Biochemist: Which surface of TdiR, a transcriptional regulator from Thauera aromatica, does this nanobody cover?

The target sequence is: MQATKTGNASTVFVVDDEASVRDSLTWLLNSISLDVRTFESAKDFLDADISCTHGCVVLDVRMQNVSGLQLQQALSERGFKLPIIFLSAYGDAQMGAQAVKKGAFDFLQKPYRNQDLLDAVNAALALNREMADKQNEKQKHLDLLATLSQREMEILDKVVAGSSSKEIAKLLGISYKTVEAHRGRIISKLGLKSTGDLMHFVMRGSSHCSDCGRQPLPGSSPCRPAA

The starting binder is: QVQLVESGGGMVQPGGSLRLSCAASGFTLRYHIMSWVRRAPGKGPEWVSSISRYSGGKLYADSVKGRFTISRDNAKNTLYLQMNSLKPEDTALYYCAKINYGGGGSSIDWGQGTQVTVSS

This is the structural model for those sequences.
């Protein structure tokens, strides 16, 4: 198995109450140059309050005191974003099904082949990176929009709706020349070169604004950049 | 654009067999956890079986273990459920389910379902 990650950007967190399992997984994952942190209980993992944005979790379904399902629920309530791969033993099928329903990335049924674990971990890390990149692009888009004034946002909304500068001037009660000046400032603030680039920029951002139900960029708070 | 189309249901006598198929389009089936779920008349949904993304792992509800087999053919982008030794209790509308992974929790894409009726 060849490592698909370079350096120390991603961490695999292993949560299992059996020391032999934690040791075996550490050895296996280290052999492909992955950084590993182990935890013997759900409580220990929760107490560590992990805020890492790059990694994944390998989590035993059945553990003493707090089960893997209970840990999954607690992590979800905290907004934890890393993908979780469950390890389930024979007889744990219903718990495995519940983990899947609650959003587990994948599951492995013990006994599993080392290759299957490595494939699942590598896939989880790849998806985690892709999702983080998409979130970063969404935030950059929102940050650029936050530089626009209220009037500039109003004009942008009309441009997205297909209005010409003449129509926008009439709708907003300002001169055509003033509308063109605002359009120029919008293009400049967003780092664009033309009105064509503006439409492309807005359409790209609109596909990322799920909170506002894909509405145009209104002056409302739901789609405003967070800062 | 995700579509799941179930087929292969029908009427069968107790002890009989049926093979359900779920043709998937708009995504590559191989890279997702896939499940079969059934809904008997007057009852809520009941999970039947799941197949993992990468490990070839398969999970079965106790009520069907030993009788049903989940499988997939990645070349045909199709999920299967082989149902043997069918019982009247297996009568239900069977759905293929794509388990979506994403931030903010999981969601499920469903097919329309295929009816399985087991009666003498």
């Amino acid at each position: 198995m060849q490592a698909t990650k370079t350096g120390n950007a991603s961490t695999v967190f292993v949560v299992d109450d059996e020391a032999s399992v934690r040791d075996s997984l550490t050895w296996l994952l280290n052999s492909i140059s992955l950084d590993v942190r182990t935890f013997e209980s759900a409580k220990d993992f929760l107490d560590a309050d992990i805020s890492c944005t790059h990694g994944c979790v390998v989590l035993d379904v059945r553990m003493q005191n707090v089960s893997g399902l209970q840990l999954q629920q607690a992590l979800s309530e905290r907004g934890f974003k890393l993908p979780i791969i469950f390890l389930s033993a024979y007889g744990d099928a219903q718990m495995g099904a519940q983990a899947v329903k609650k959003g587990a990335f994948d599951f492995l049924q013990k006994p599993y082949r080392n290759q299957d674990l490595l494939d699942a971990v590598n896939a989880a890390l790849a998806l985690n990176r892709e999702m983080a990149d998409k979130q970063n692009e969404k935030q950059k888009h929102l940050d650029l929009l936050a530089t626009l004034s209220q009037r500039e946002m109003e004009i942008l909304d009309k441009v997205v709706a297909g209005s010409s500068s003449k129509e926008i001037a009439k709708l907003l009660g300002i001169s055509y020349k003033t509308v063109e000046a605002h359009r120029g400032r919008i293009i400049s603030k967003l780092g664009l070169k033309s009105t064509g680039d503006l439409m492309h920029f807005v359409m790209r951002g609109s596909s990322h604004c799920s909170d506002c139900g894909r509405q145009p960029l209104p002056g409302s708070s739901p789609c405003r950049p967070a800062a | 654009q995700v579509q799941l189309v179930e087929s292969g249901g029908g009427m069968v006598q107790p002890g009989g067999s049926l093979r359900l198929s779920c043709a998937a389009s708009g995504f590559t089936l191989r890279y997702h956890i896939m499940s079969w779920v059934r809904r008997a008349p007057g009852k809520g949904p009941e999970w039947v079986s799941s197949i993992s993304r990468y490990s070839g792992g398969k999970l079965y509800a106790d009520s069907v273990k030993g009788r049903f087999t989940i499988s997939r053919d990645n070349a045909k982008n199709t999920l299967y459920l082989q149902m043997n030794s069918l019982k009247p209790e297996d009568t239900a509308l069977y759905y293929c389910a794509k388990i979506n992974y994403g931030g903010g929790g999981s969601s499920i894409d469903w097919g329309q379902g295929t009816q399985v009726t087991v009666s003498s």

Structural biologist: A largely nonpolar patch around target F105 and F107, together with the neighbouring helices. Numbering runs sequentially along each chain, not by an antibody scheme. Every structure and outcome here is computed, and none is measured.

Biochemist: The first mutant pairs Y54R with G57S, both in CDR2. Binder Y54 rests on target D119, A120 and A123, while G57 grazes target F107. What happens to affinity?

Structural biologist: Predicted affinity holds steady, so the start remains our reference, the best design so far. R54 forms a salt bridge with target D119 and S57 meets target F107 and Q109, but binder S55 and Y101 lose some packing. Gains and losses may cancel.

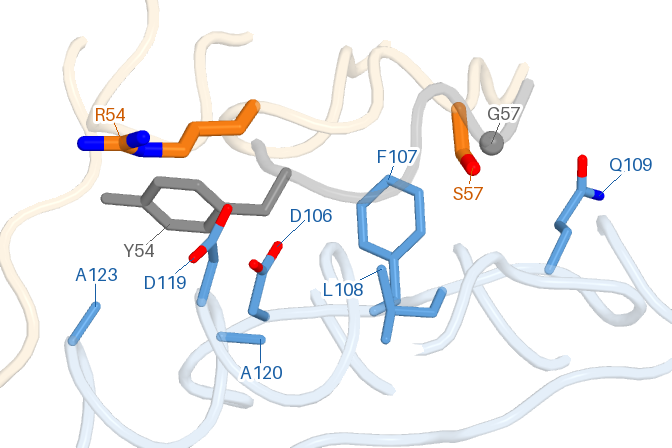
Y54R and G57S near target F107, Q109 and D119, with old side chains gray, new ones orange and target residues blue. Only one of the repeated predictions is pictured each time, with dashes for its possible hydrogen bonds; the text follows the consensus of the predictions, so the two can differ.

Biochemist: In what direction, if any, does G57S alone move binding?

Structural biologist: Upward, in the prediction, and this mutant becomes the reference. S57 lies against target F107 and Q109 and hydrogen bonds to the Q109 backbone. Its small hydroxyl probably supplies a partner for the strand that glycine cannot offer.

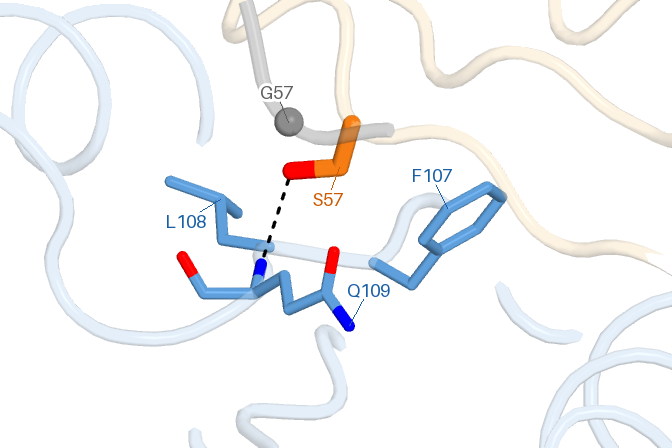
G57S beside target F107, L108 and Q109.

Biochemist: Binder S55 touches target L108 and D116, while I108 in CDR3 has no lasting contact. Does binding go down after S55H with I108T?

Structural biologist: No, it is predicted to stay level, and neither edit is kept. H55 has the same partners as serine, so its ring seems to add little. T108 just brushes target R214.

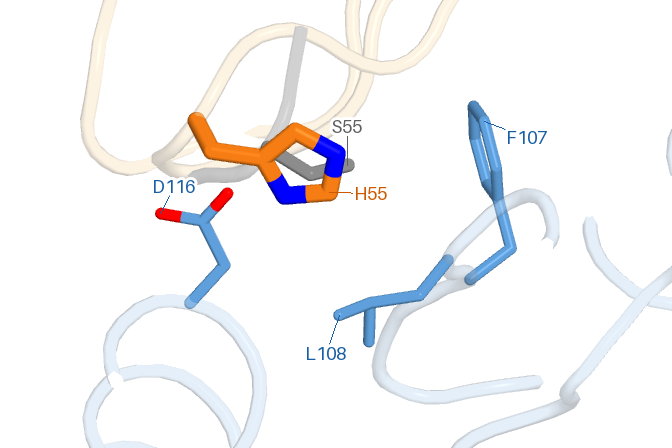
S55H beside target F107, L108 and D116.

Biochemist: R30 in CDR1 makes no stable contact, and binder Y54 still sits on target D119, A120 and A123. Does R30Y with Y54R strengthen the hold?

Structural biologist: Yes, modelled binding strengthens, and both edits join G57S in the reference. Yet Y30 finds no steady partner and R54 only skims target A123. The contacts don't explain the gain, and neither edit can take the credit alone.

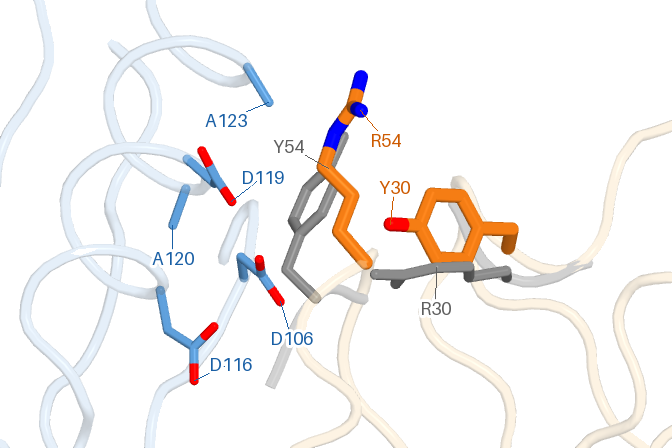
Y54R and R30Y, with target D116, D119, A120 and A123.

Biochemist: Y101 in CDR3 spreads across target P83, G103, A104, F105, L127 and M131. Is binding worse or better with Y101S?

Structural biologist: Neither; it is computed to be about unchanged, and the reference keeps tyrosine. S101 still touches target F105 and hydrogen bonds to the backbone of target A104. That bond, perhaps with new framework contacts on target L217, may offset the lost ring.

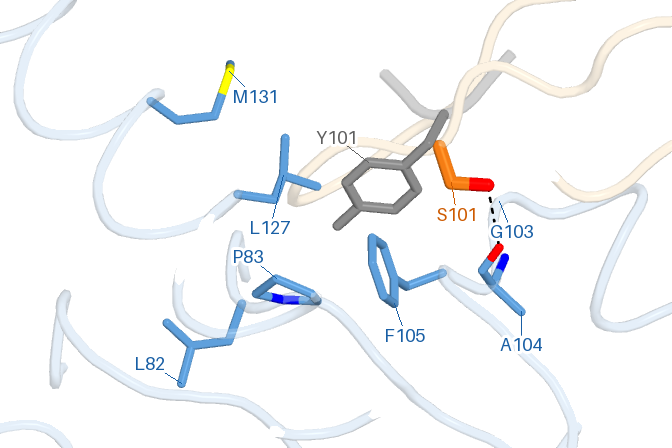
Y101S among target P83, A104, F105, L127 and M131.

Biochemist: Next door, binder G102 hardly reaches target M131. What happens to affinity with G102L?

Structural biologist: Predicted affinity rises, and the reference takes on L102. Its contact with target M131 is still marginal, while binder S106 trades backbone partners, from target V100 and G103 to K101. Replacing a flexible glycine might steady the loop, but direct packing doesn't account for the result.

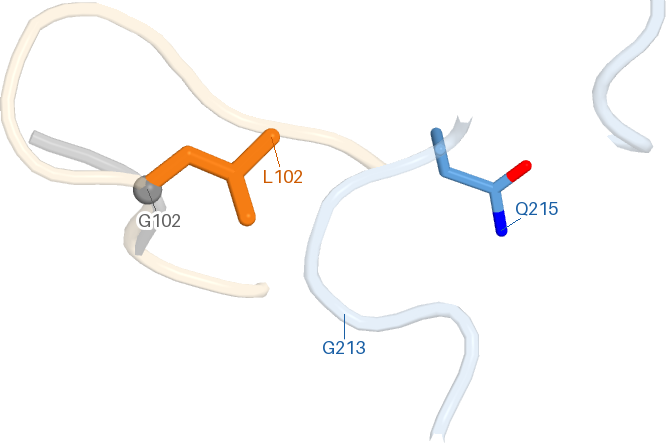
G102L with target G213 and Q215.

Biochemist: Binder I108 has no regular partner on the target. Which way, if any, does I108F move binding?

Structural biologist: Modelled binding stays put, and so does the reference. F108 makes no lasting contact either, so the larger ring presumably has nothing to grip.

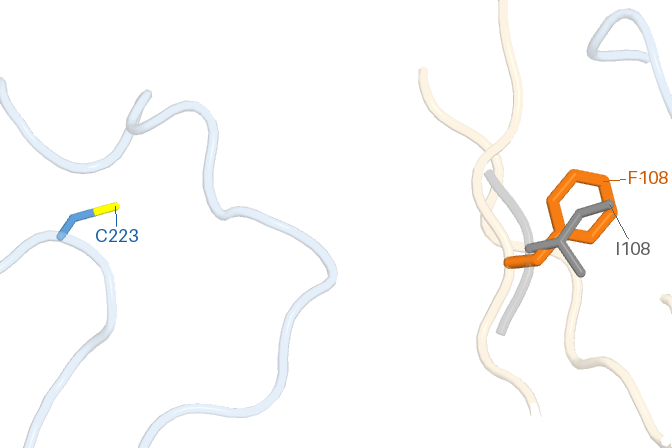
I108F with target C223.

Biochemist: Binder S107, also in CDR3, lacks a steady contact too. Does binding drop after S107D?

Structural biologist: No, it is expected to stay level, and serine remains. D107 finds no consistent partner, which is probably why its charge matters little.

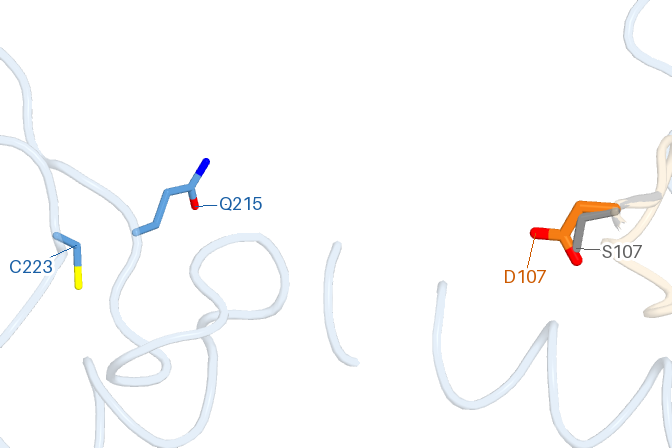
S107D with target Q215 and C223.

Biochemist: In the same loop, G105 brushes target K102 and G103. Does G105D tighten the hold?

Structural biologist: No, predicted binding stays roughly where it is, and the edit is left out. D105 touches the same residues just as lightly and forms no salt bridge with the lysine. A nearby opposite charge is apparently not enough.

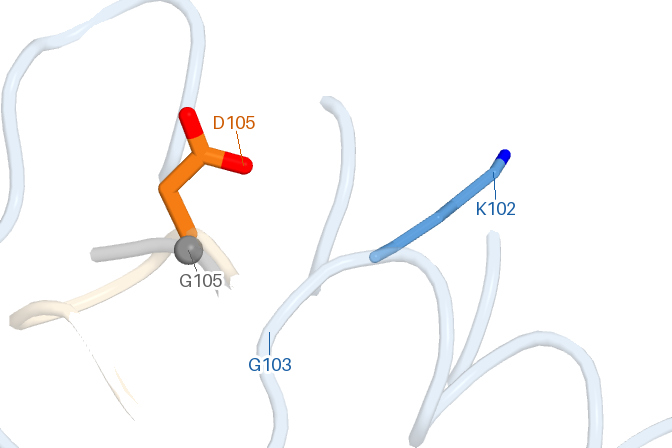
G105D beside target K102 and G103.

Biochemist: Y31 in CDR1 has no persistent contact with the target. Is binding worse or better with Y31G?

Structural biologist: Neither, by the prediction, so the reference stands. G31 makes no steady contact either, suggesting that the ring contributes little to the interface.

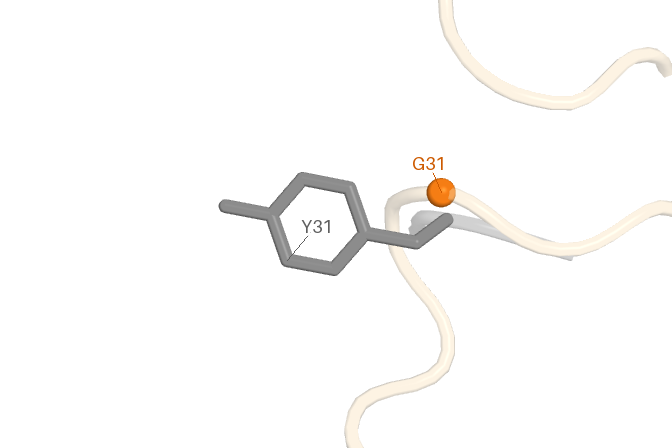
Y31G, with no target residue close enough to draw.

Biochemist: L59 in CDR2 nestles against target A93, G96 and F107. What does L59N do to affinity?

Structural biologist: Predicted affinity falls sharply, and leucine stays. N59 keeps target F107 but loses A93 and G96, and the binder shifts position. Leucine likely fills a nonpolar hollow between helix and strand, where a polar amide fits poorly and is costly to strip of water.

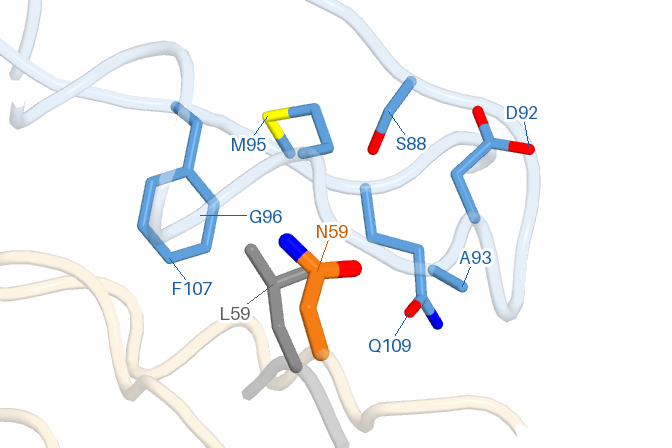
L59N among target A93, G96 and F107.

Biochemist: Back to binder I108, still without a steady partner. In what direction does I108K move binding?

Structural biologist: In neither; computed binding stays put, and isoleucine is retained. K108 grazes target K101 and the pose moves, with binder I33 and W47 losing packing as contacts appear near the target's C-terminus. These may balance, and the position itself seems tolerant.

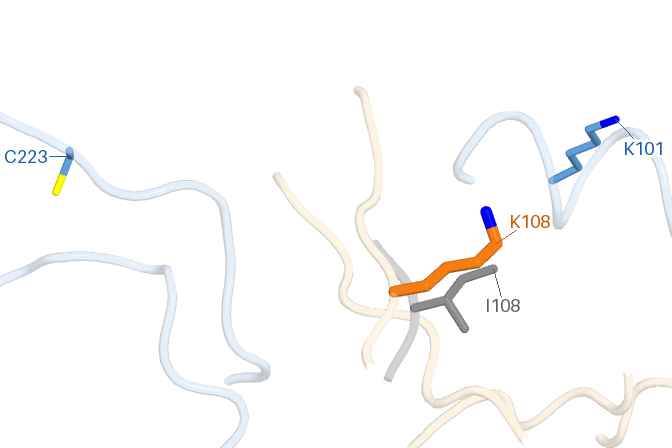
I108K with target K101 and C223.

Biochemist: Binder S57 now lies against target F107 and L108 and hydrogen bonds to the Q109 backbone. Does binding go down after S57L?

Structural biologist: Yes, it is predicted to go down a long way, so serine stays. L57 touches the same residues but cannot make that side-chain bond. The binder shifts, and its I33, W47 and S50 lose contacts with target V100, Q94 and F107, respectively. Glycine lacks the hydroxyl too, so leucine's bulk probably adds to the harm.

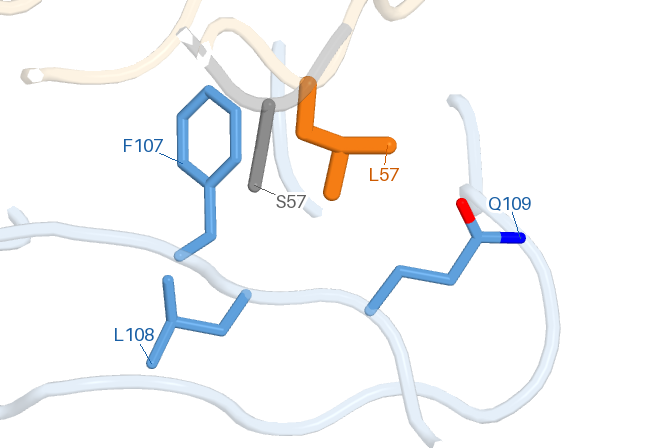
S57L beside target F107, L108 and Q109.

Biochemist: Binder S107 is still unengaged. Does S107E strengthen the hold?

Structural biologist: No, modelled binding stays about the same, and the reference is unchanged. E107 makes a salt bridge with target R214, but that arginine also comes close to binder K98. Repulsion between those positive charges may cancel the benefit.

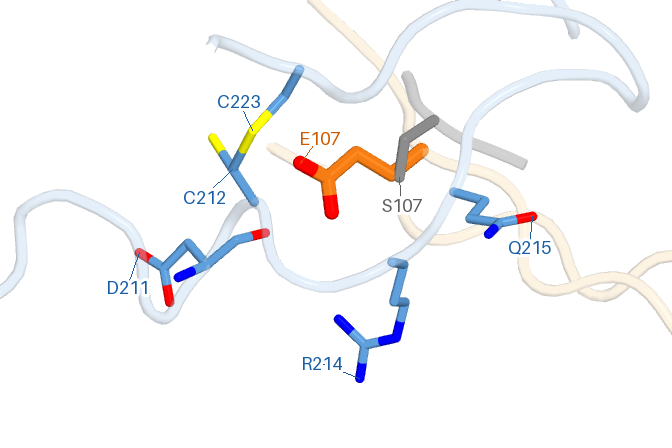
S107E with target D211, R214 and Q215.

Biochemist: Which design comes out best overall?

Structural biologist: The one carrying R30Y, Y54R, G57S and G102L. It is predicted to bind far better than the start, and its interface is modelled with confidence.

Its sequence is: QVQLVESGGGMVQPGGSLRLSCAASGFTLYYHIMSWVRRAPGKGPEWVSSISRRSGSKLYADSVKGRFTISRDNAKNTLYLQMNSLKPEDTALYYCAKINYLGGGSSIDWGQGTQVTVSS

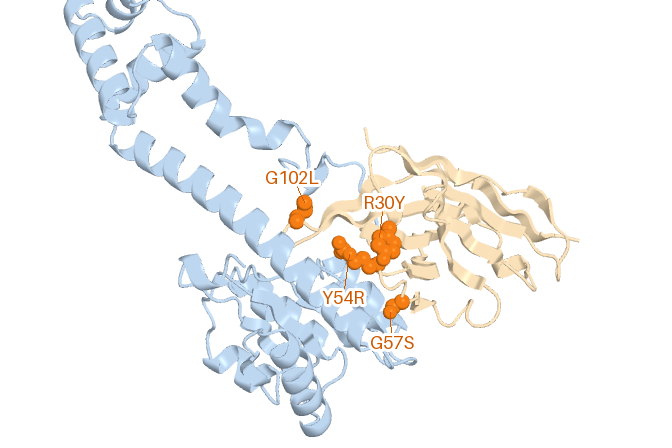
The whole final complex, with the target pale blue, the binder pale orange and the side chains that differ from the start as orange spheres.

Biochemist: So what does this target want from a binder?

Structural biologist: The predictions favor a close fit around target F107, which binder I33, S50, S52, S57 and L59 surround. The clearest preferences are a nonpolar leucine at binder position 59, reaching target A93 and G96, and a small hydrogen-bonding serine at 57, reaching the backbone of target Q109.

Around them, binder W47 and I99 cover the target helix from A93 to V100, and binder R53 hydrogen bonds to the backbone of target F105, though no mutant tests these positions. Binder position 101 accepts either tyrosine's broad packing or serine's hydrogen bond. The predictions also favor binder L102 over glycine, and Y30 with R54 as a pair, for reasons the contacts leave open.

Changing bulk or charge at loosely engaged binder positions such as 31, 105, 107 and 108 brings little expected gain. Above all, the predictions argue against a polar amide at 59 and a bulky nonpolar side chain at 57.